Q: What surface of the target does this binder cover? The target is an Activator of Hsp90 ATPase homologue 1/2-like C-terminal domain-containing protein from the Terrabacteria group, and the design is an 83-residue minibinder.

Target sequence: MNNQMKITDKKIIITKEVNLPIQRAYELWSTTKGTSELFQTETDIELTPFGKYEIYFILDGNEGERGSETSKVLSFVPNEMISFTWNAPPSYPYVRNHSYQTHVIIRFYKLNDSKTKVELIHHAWPEGDAWDQVFDYFTKAWEFVMTNMTKIKE

Starting binder: MSTKEEIKEEKKKFLKKPTPIIKMVKKIMKKKKMSPKERKKILDKLLKRFVMPLVMMLPFDDEEIAEAVSKLKKVAKKEDDEE

Predicted starting complex, target first:
């Protein structure tokens, strides 16, 4: 019998429409400039497999404790999707310091030349109370981010 | 930091210290030549920047966020009244 951490099928799924062309919506999630606009803070996005996907929510925090440090780009298809790993705030140290990271997928669907449907999927959650607490936390946190995204204009 | 008491203390620390956001709100309120529409646009962006770490790094709930936002708006009102 394998003694492995079991990954569940739990998902946070949030879908919003944005009044942006699909390339612009994709760039909000895939570039330093775009993510800086989306998250209203400094970011460092290296769009390559295993490149940095770092959002610095606390600018004057200690290095490694500012935001999404250690998150990495996984895969991307321009104007269709980007995926990256995600961890947790330092206040959830078991998850934040774990070698395993959950996955976020952002999908983009063209509705017309000026509107895009954006779907966020945060998945690959292990079993366990510590993971469930972080799951519940990000359900609310991603809703805030996704709502902010809808207010961005061309 | 995993305990509820440690999280609560960190939330208090964050709210009590002047932040770069509070300093920027004060600066925007002092600009006399800025139109009301332009000022509102900039203040809306600063508000989102203020709330983002409360949501993504310091798990504030909706009531805590509303209270923190109210305090920031009072800072902007006090600066306007002082002018």
């Amino acid at each position: 019998m394998n003694n492995q951490m079991k990954i569940t099928d739990k998902k946070i799924i949030i879908t919003k429409e944005v009044n942006l062309p699909i390339q612009r919506a994709y760039e909000l999630w895939s570039t330093t400039k775009g993510t800086s606009e989306l998250f209203q803070t400094e970011t460092d996005i290296e769009l390559t497999p295993f490149g940095k996907y770092e959002i610095y929510f606390i600018l004057d925090g200690n290095e490694g404790e500012r935001g999404s440090e250690t998150s990495k780009v996984l895969s991307f298809v321009p104007n269709e999707m980007i995926s990256f790993t995600w961890n947790a705030p330092p206040s959830y140290p078991y998850v934040r310091n774990h070698s395993y990271q959950t996955h976020v997928i952002i999908r983009f669907y063209k509705l017309n030349d000026s509107k895009t449907k954006v779907e966020l999927i945060h998945h690959a959650w292990p079993e366990g109370d510590a993971w469930d607490q972080v799951f519940d936390y990000f359900t609310k946190a991603w809703e805030f981010v996704m709502t902010n995204m809808t207010k961005i204009k061309e | 930091m995993s305990t509820k008491e440690e999280i609560k203390e960190e939330k208090k620390k964050f709210l009590k210290k002047p932040t770069p956001i509070i300093k920027m709100v004060k600066k925007i309120m002092k600009k006399k030549k800025m139109s009301p529409k332009e000022r509102k646009k900039i203040l809306d962006k600063l508000l989102k920047r203020f709330v983002m770490p409360l949501v993504m790094m310091l798990p504030f709930d909706d009531e805590e966020i509303a209270e923190a936002v109210s305090k920031l708006k009072k800072v902007a009102k006090k600066e306007d009244d002082e002018e």

A: It covers a largely hydrophobic patch formed by the target's F39 and F57 and its helix from Y137 to V145, bordered by loops carrying Q40, I58 and S91. The end of the binder's second helix lies against it. All structures and outcomes here are computed predictions, with no experimental test behind them.

Q: Each step mutates the best design so far, the parent. In what direction, if any, would M57G with L58Y move binding?

A: Sharply downward, by prediction, so the parent stays. Binder M57 rests against the target's F57, I58, R66, G67 and P90, while loop residue L58 grazes target Y137. The variant has no reliable pose. Losing the methionine side chain is a likely cause, though the tyrosine may contribute.

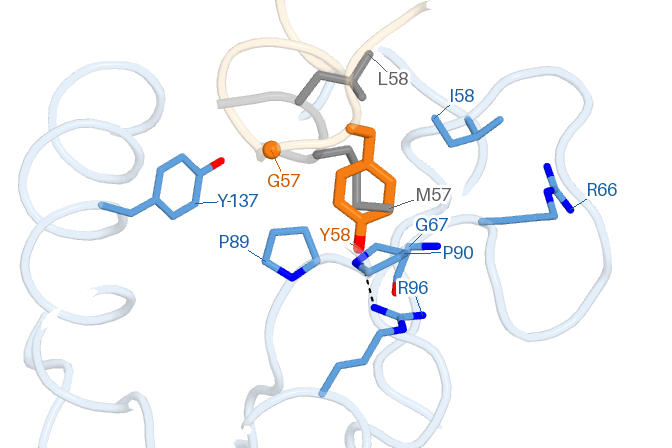
M57G and L58Y near target I58, R66, P90 and Y137, with old side chains gray, new ones orange and target residues blue. Here and below, any dashes link polar atoms that lie close in one sampled model; only those that persist from model to model count as bonds in the text.

Q: Is the P53V, P59Q variant an improvement over the parent?

A: No, it is predicted to be on par, and is not kept. Binder position 53 trades target F57 for I58, and Q59 adds a hydrogen bond to target Y92. Gains and losses may cancel, since binder R49 also loses its hydrogen bond to the backbone of target F57.

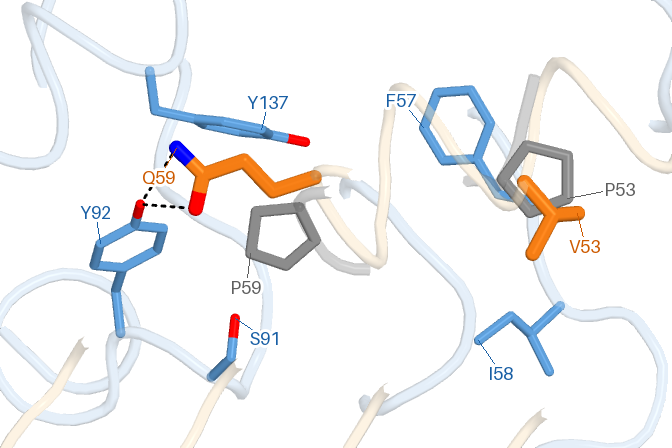
P53V and P59Q beside target F57, I58, Y92 and Y137.

Q: Tell me plainly whether M1T, S2A, K48G and M56P together help or harm binding.

A: They harm it badly in the model, which cannot place the variant with confidence. Binder M56 had nestled among target F57, F138, A141, W142 and V145, whereas the other three made little or no contact. Proline and glycine both tend to destabilize helices, so the second helix may suffer too.

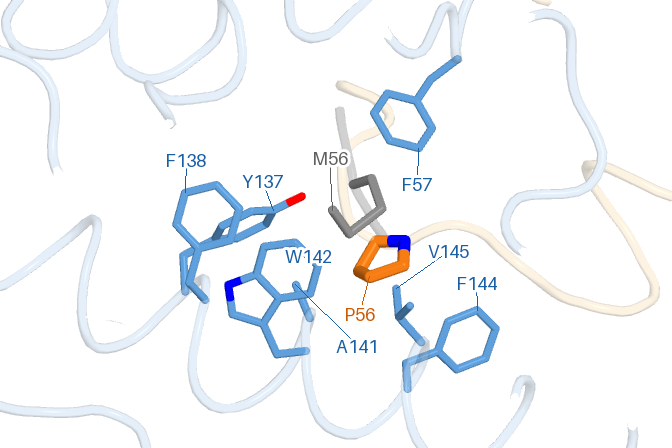
M56P among target F57, F138, A141, W142 and V145.

Q: Which direction does affinity move with V55T and M57E?

A: Predicted affinity drops steeply, and no dependable pose remains. Binder V55 had touched target A141 and F144. A hydroxyl there and a charge in place of M57 probably suit these nonpolar surroundings poorly, but their effects cannot be separated.

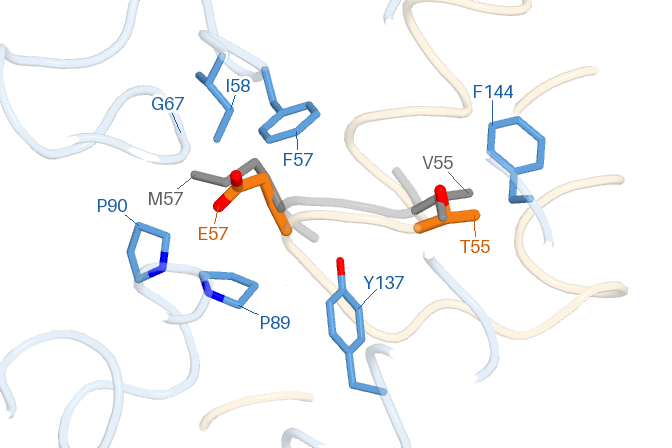
V55T and M57E with target F57, I58, P90 and F144.

Q: True or false: relative to the parent, K17R with L58F would favor binding.

A: True, as modelled, and this becomes the parent. On the binder's first helix, K17 had no steady partner, but R17 forms a salt bridge with target D60. Binder F58 and F14 both come to rest on target I58. Either mutation, or both, could supply the gain.

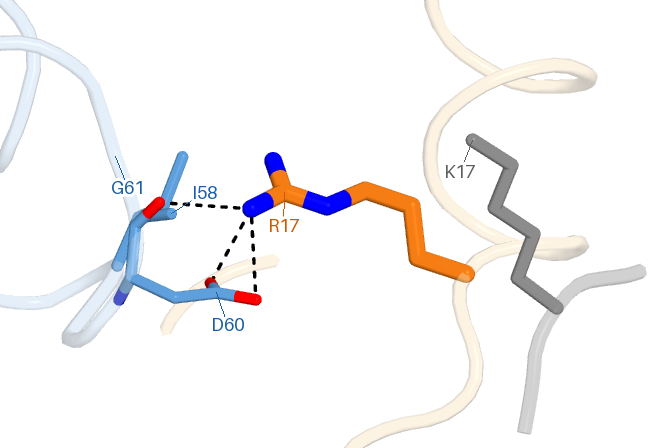
K17R near target I58, D60 and G61.

Q: In what direction would K32A with R49H move binding?

A: Far downward, in the prediction. Binder position 32 stays off the target. H49 keeps the hydrogen bond to target Q40's backbone but loses arginine's packing against Q40 and T41, and binder P59 leaves target Y137. These modest shifts do not fully explain the drop.

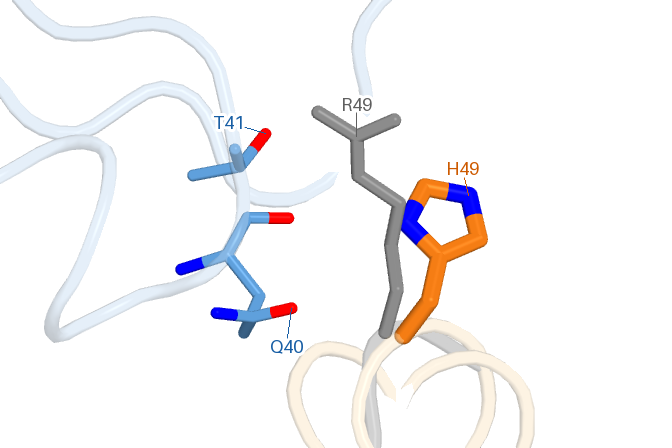
R49H beside target Q40 and T41.

Q: Is the K13E, K48D variant an improvement?

A: No, its computed binding is about level, so the parent stays. Binder position 13 has no steady contact either way. D48 forms a salt bridge with target K151, which K48 only brushed, but such a pair may be worth little if exposed to water.

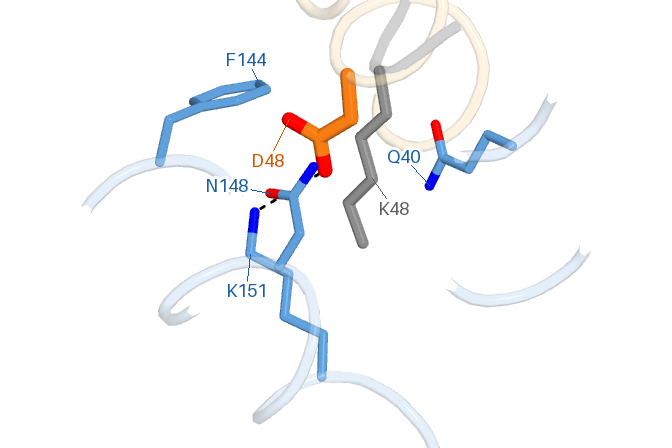
K48D with target Q40, N148 and K151.

Q: Plainly, do M1R and M56F help or harm?

A: They are predicted to harm. Binder position 1 loses its contact with target Q133. F56 keeps methionine's partners and adds target W86 and F138, so more contact need not mean a better fit. The rigid ring may sit less comfortably, though M1R could share the blame.

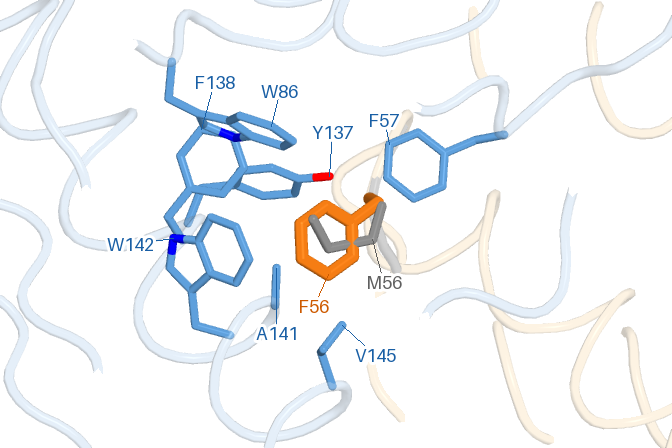
M56F among target F57, W86, F138 and W142.

Q: Which way does affinity move with K48Y and F58L?

A: Downward, by computation. Y48 hydrogen-bonds to the backbone of target L38 and lies against Q40, F144 and N148, while the binder's L58 only skims target I58. Losing the ring at 58 may outweigh the tyrosine's new contacts.

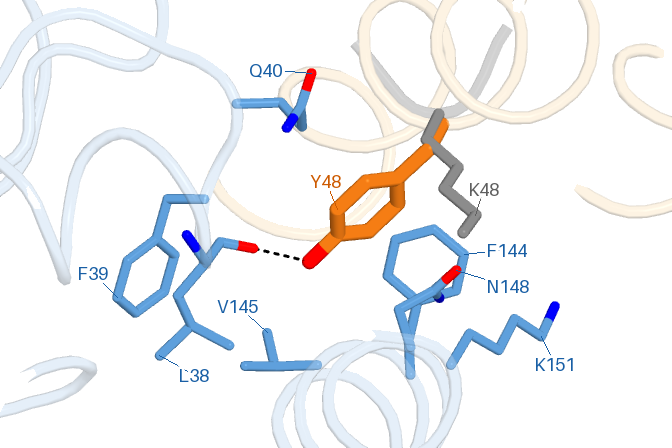
K48Y near target L38, Q40, F144 and N148.

Q: True or false: K48N, R49K, M52A and F58M together would favor binding.

A: False; they are expected to disfavor it strongly, and no convincing complex emerges. Binder M52 had lain against three target phenylalanines, F39, F57 and F144. Alanine probably leaves a gap there, though the other mutations also alter the interface.

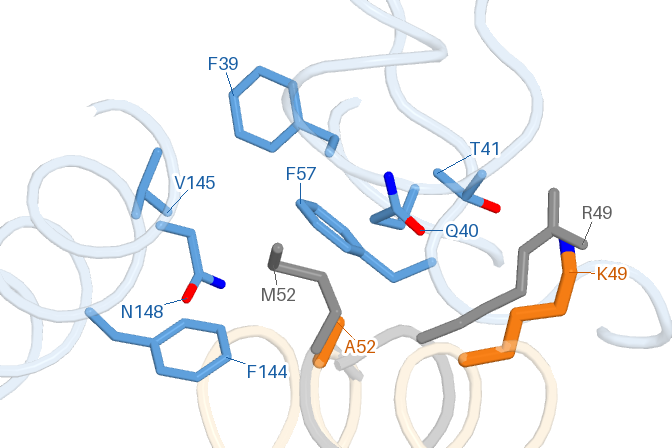
M52A and R49K with target F39, Q40, F57 and F144.

Q: In what direction would K27R, R49H, P53A and M56L move binding?

A: Upward, by prediction, and all four pass into the new parent. R27 has no steady contact. H49 keeps the bond to target Q40's backbone and touches T41 and L59, so histidine is workable here. A53 still meets target F57, as does L56, which loses A141, W142 and V145. The contacts do not explain the gain; perhaps replacing proline relaxes the binder's helix.

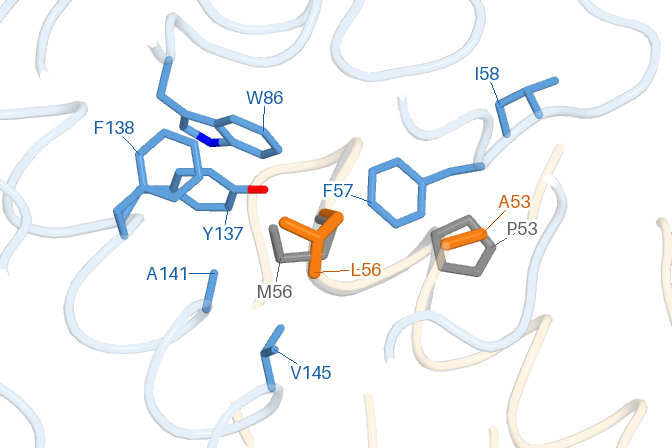
M56L and P53A near target F57, Y137, A141 and V145.

Q: Is the I7V, M52L variant better than that parent?

A: No, it is a large predicted setback, with no trustworthy pose. Binder I7 had touched target S91, and M52 had met target F39, F57, F144 and N148. Branched leucine may fit those rings less well than flexible methionine, but I7V cannot be excluded.

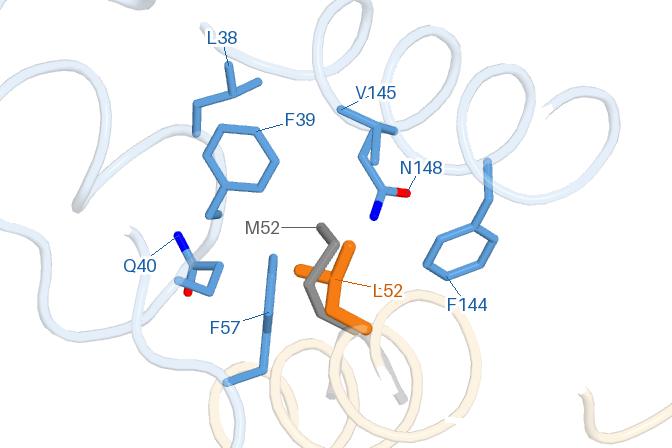
M52L among target F39, F57, F144 and N148.

Q: Tell me whether M1G with K74E helps or harms.

A: It harms, according to the model. Neither position contacts the target steadily, before or after. Binder I7 and P59 leave target S91 while L56 gains target A141 and V145, which offers no clear explanation.

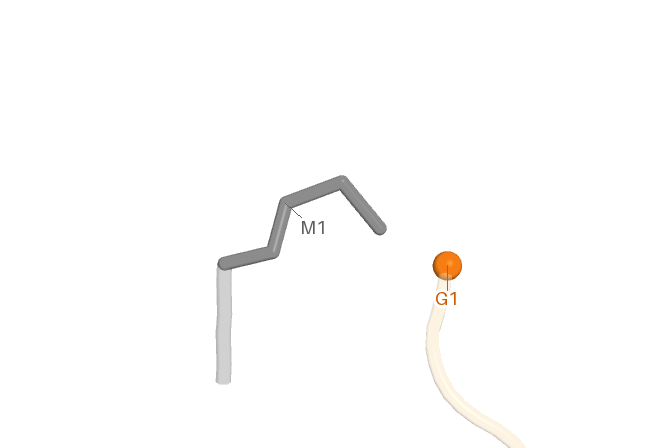
M1G, with the old binder laid onto the new pose and no target residue close enough to draw.

Q: Which direction does affinity take with V51Y and M57S?

A: Steeply downward in the prediction, leaving the binder's placement uncertain. Binder V51 had leaned on target F144, where tyrosine may be too bulky. Serine is probably too short and polar to replace M57 between target F57 and P90.

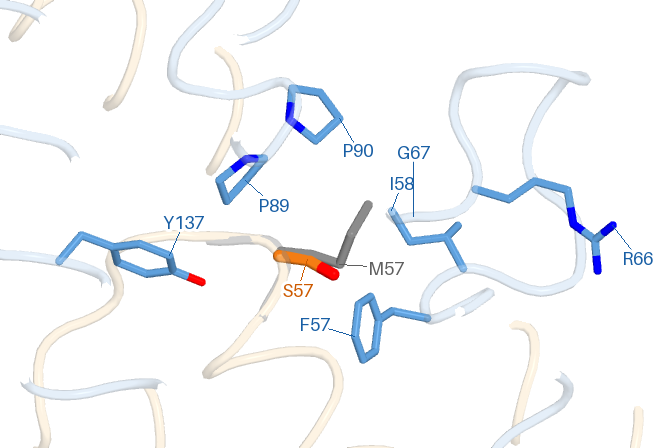
M57S with target F57, I58, R66 and P90.

Q: True or false: F14M with L56K would favor binding.

A: False; modelled binding is far worse, with no settled pose. Binder F14 had covered target I58, and L56 had met target F57. Lysine would bring a charge into a hydrophobic pocket, a plausible cause alongside the loss of F14's ring.

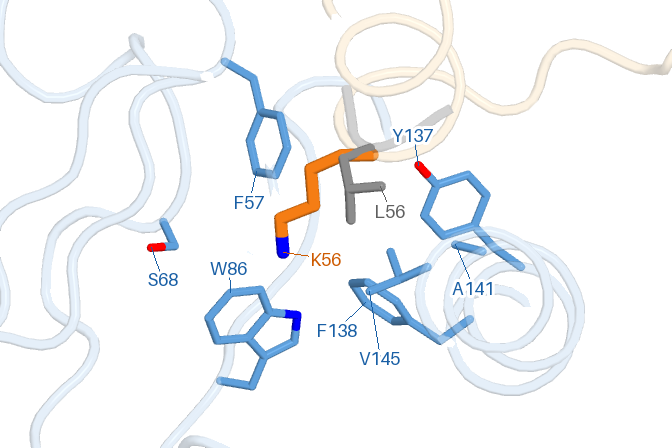
L56K among target F57, W86, F138 and V145.

Q: Is the K45F, F58L, P59A, F60Y variant an improvement?

A: No, it is predicted to be much worse, and its position on the target is unresolved. Binder K45 and F58 made only glancing contacts, but P59 lay against target S91 and Y92, and F60 against target Y137, K140 and A141. Changing three neighbors may disrupt this binder loop.

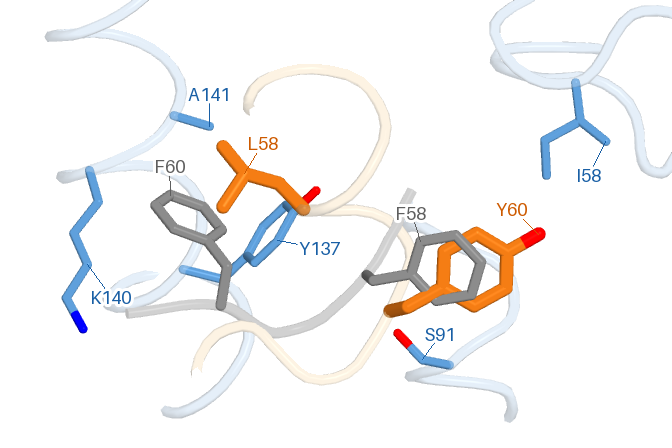
F58L and F60Y near target S91, Y137, K140 and A141.

Q: Do A53V and P59A help or harm?

A: They do severe harm in the model, and no credible pose results. Binder A53 had touched target F57. Valine was tolerated at 53 earlier, alongside Q59, so suspicion falls on alanine being too small at 59 to hold target Y92, although the parent was different then.

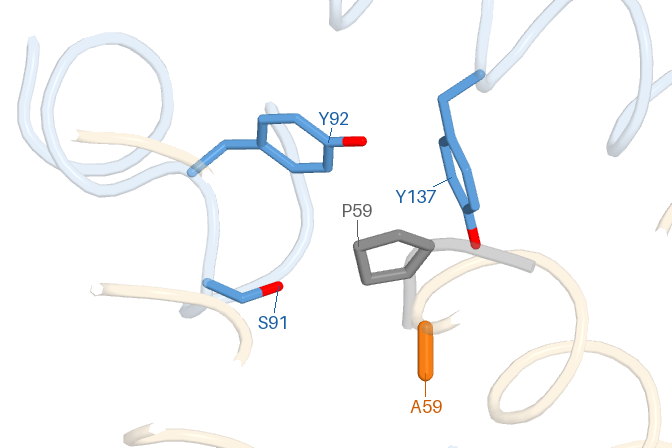
P59A beside target S91, Y92 and Y137.

Q: Which way does affinity move with R39Q and L56M?

A: Upward, as computed, and both are carried forward. Binder position 39 has no steady contact either way. M56 regains target A141, W142 and V145, and binder M57 recovers its backbone hydrogen bond to target Y137. Better filling of the pocket is the likely reason, though R39Q may contribute.

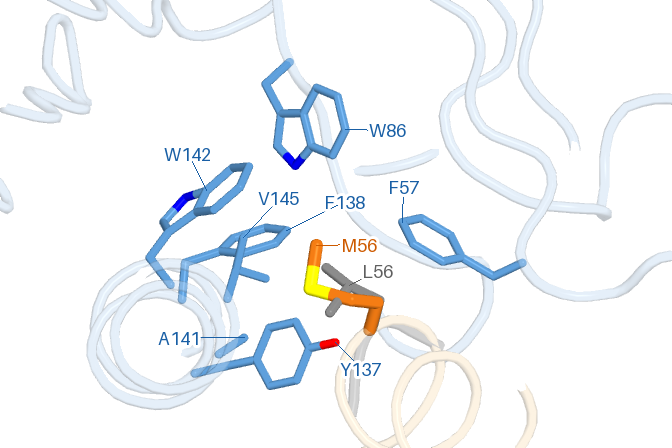
L56M among target F57, A141, W142 and V145.

Q: In what direction would M1G, I7V, K32A and F58P move binding?

A: Far downward, by prediction. Binder positions 1 and 32 stay clear of the target, and V7 loses target S91. P58 makes the same faint contacts as F58, but binder F60 loses target Y137 and K140, including a backbone hydrogen bond. Proline may distort the loop, and a new salt bridge from binder D62 to target K140 does not compensate.

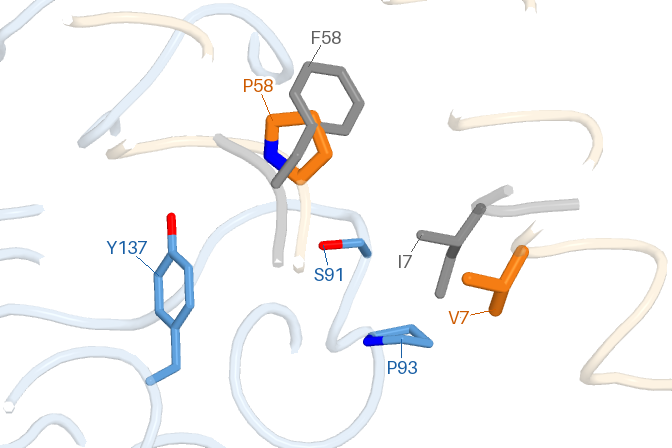
F58P and I7V near target S91, P93 and Y137.

Q: Which design comes out best overall?

A: The one carrying K17R, K27R, R39Q, R49H, P53A and L58F, with methionine restored at 56. It is predicted to bind far better than the start, and its modelled interface is confident.

Final binder: MSTKEEIKEEKKKFLKRPTPIIKMVKRIMKKKKMSPKEQKKILDKLLKHFVMALVMMFPFDDEEIAEAVSKLKKVAKKEDDEE

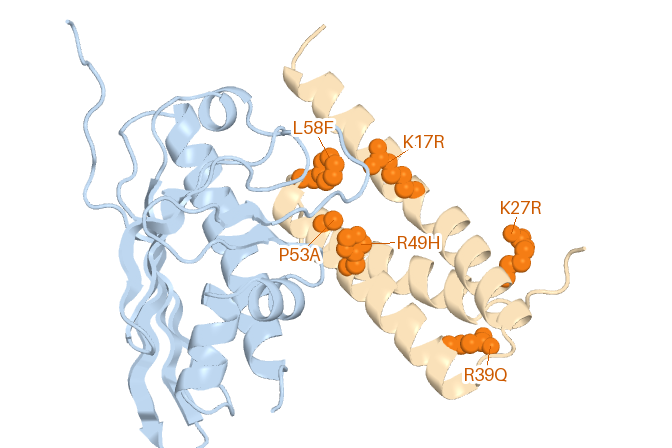
The whole final complex, with the target pale blue, the binder pale orange and side chains that differ from the start as orange spheres.

Q: So what does this target want from a binder?

A: The predictions favor flexible hydrophobic side chains at the center: binder M52 against target F39, F57 and F144, M56 reaching target W142 and V145, and M57 between target F57 and P90. Small nonpolar residues at binder 51, 53 and 55 surround them, and the backbone at 55 to 57 hydrogen-bonds to target Y137.

At the rim, they favor binder R17 opposite target D60, F14 on target I58, a hydrogen-bond donor at 49 for target Q40, and a loop keeping F58, P59 and F60. They disfavor variants with small or charged residues in place of the central methionines, proline at 56 or 58, or alanine at 59, and extra contacts from 48 or a ring at 56 bring no net gain. Because every step combines mutations, each of these preferences is an inference.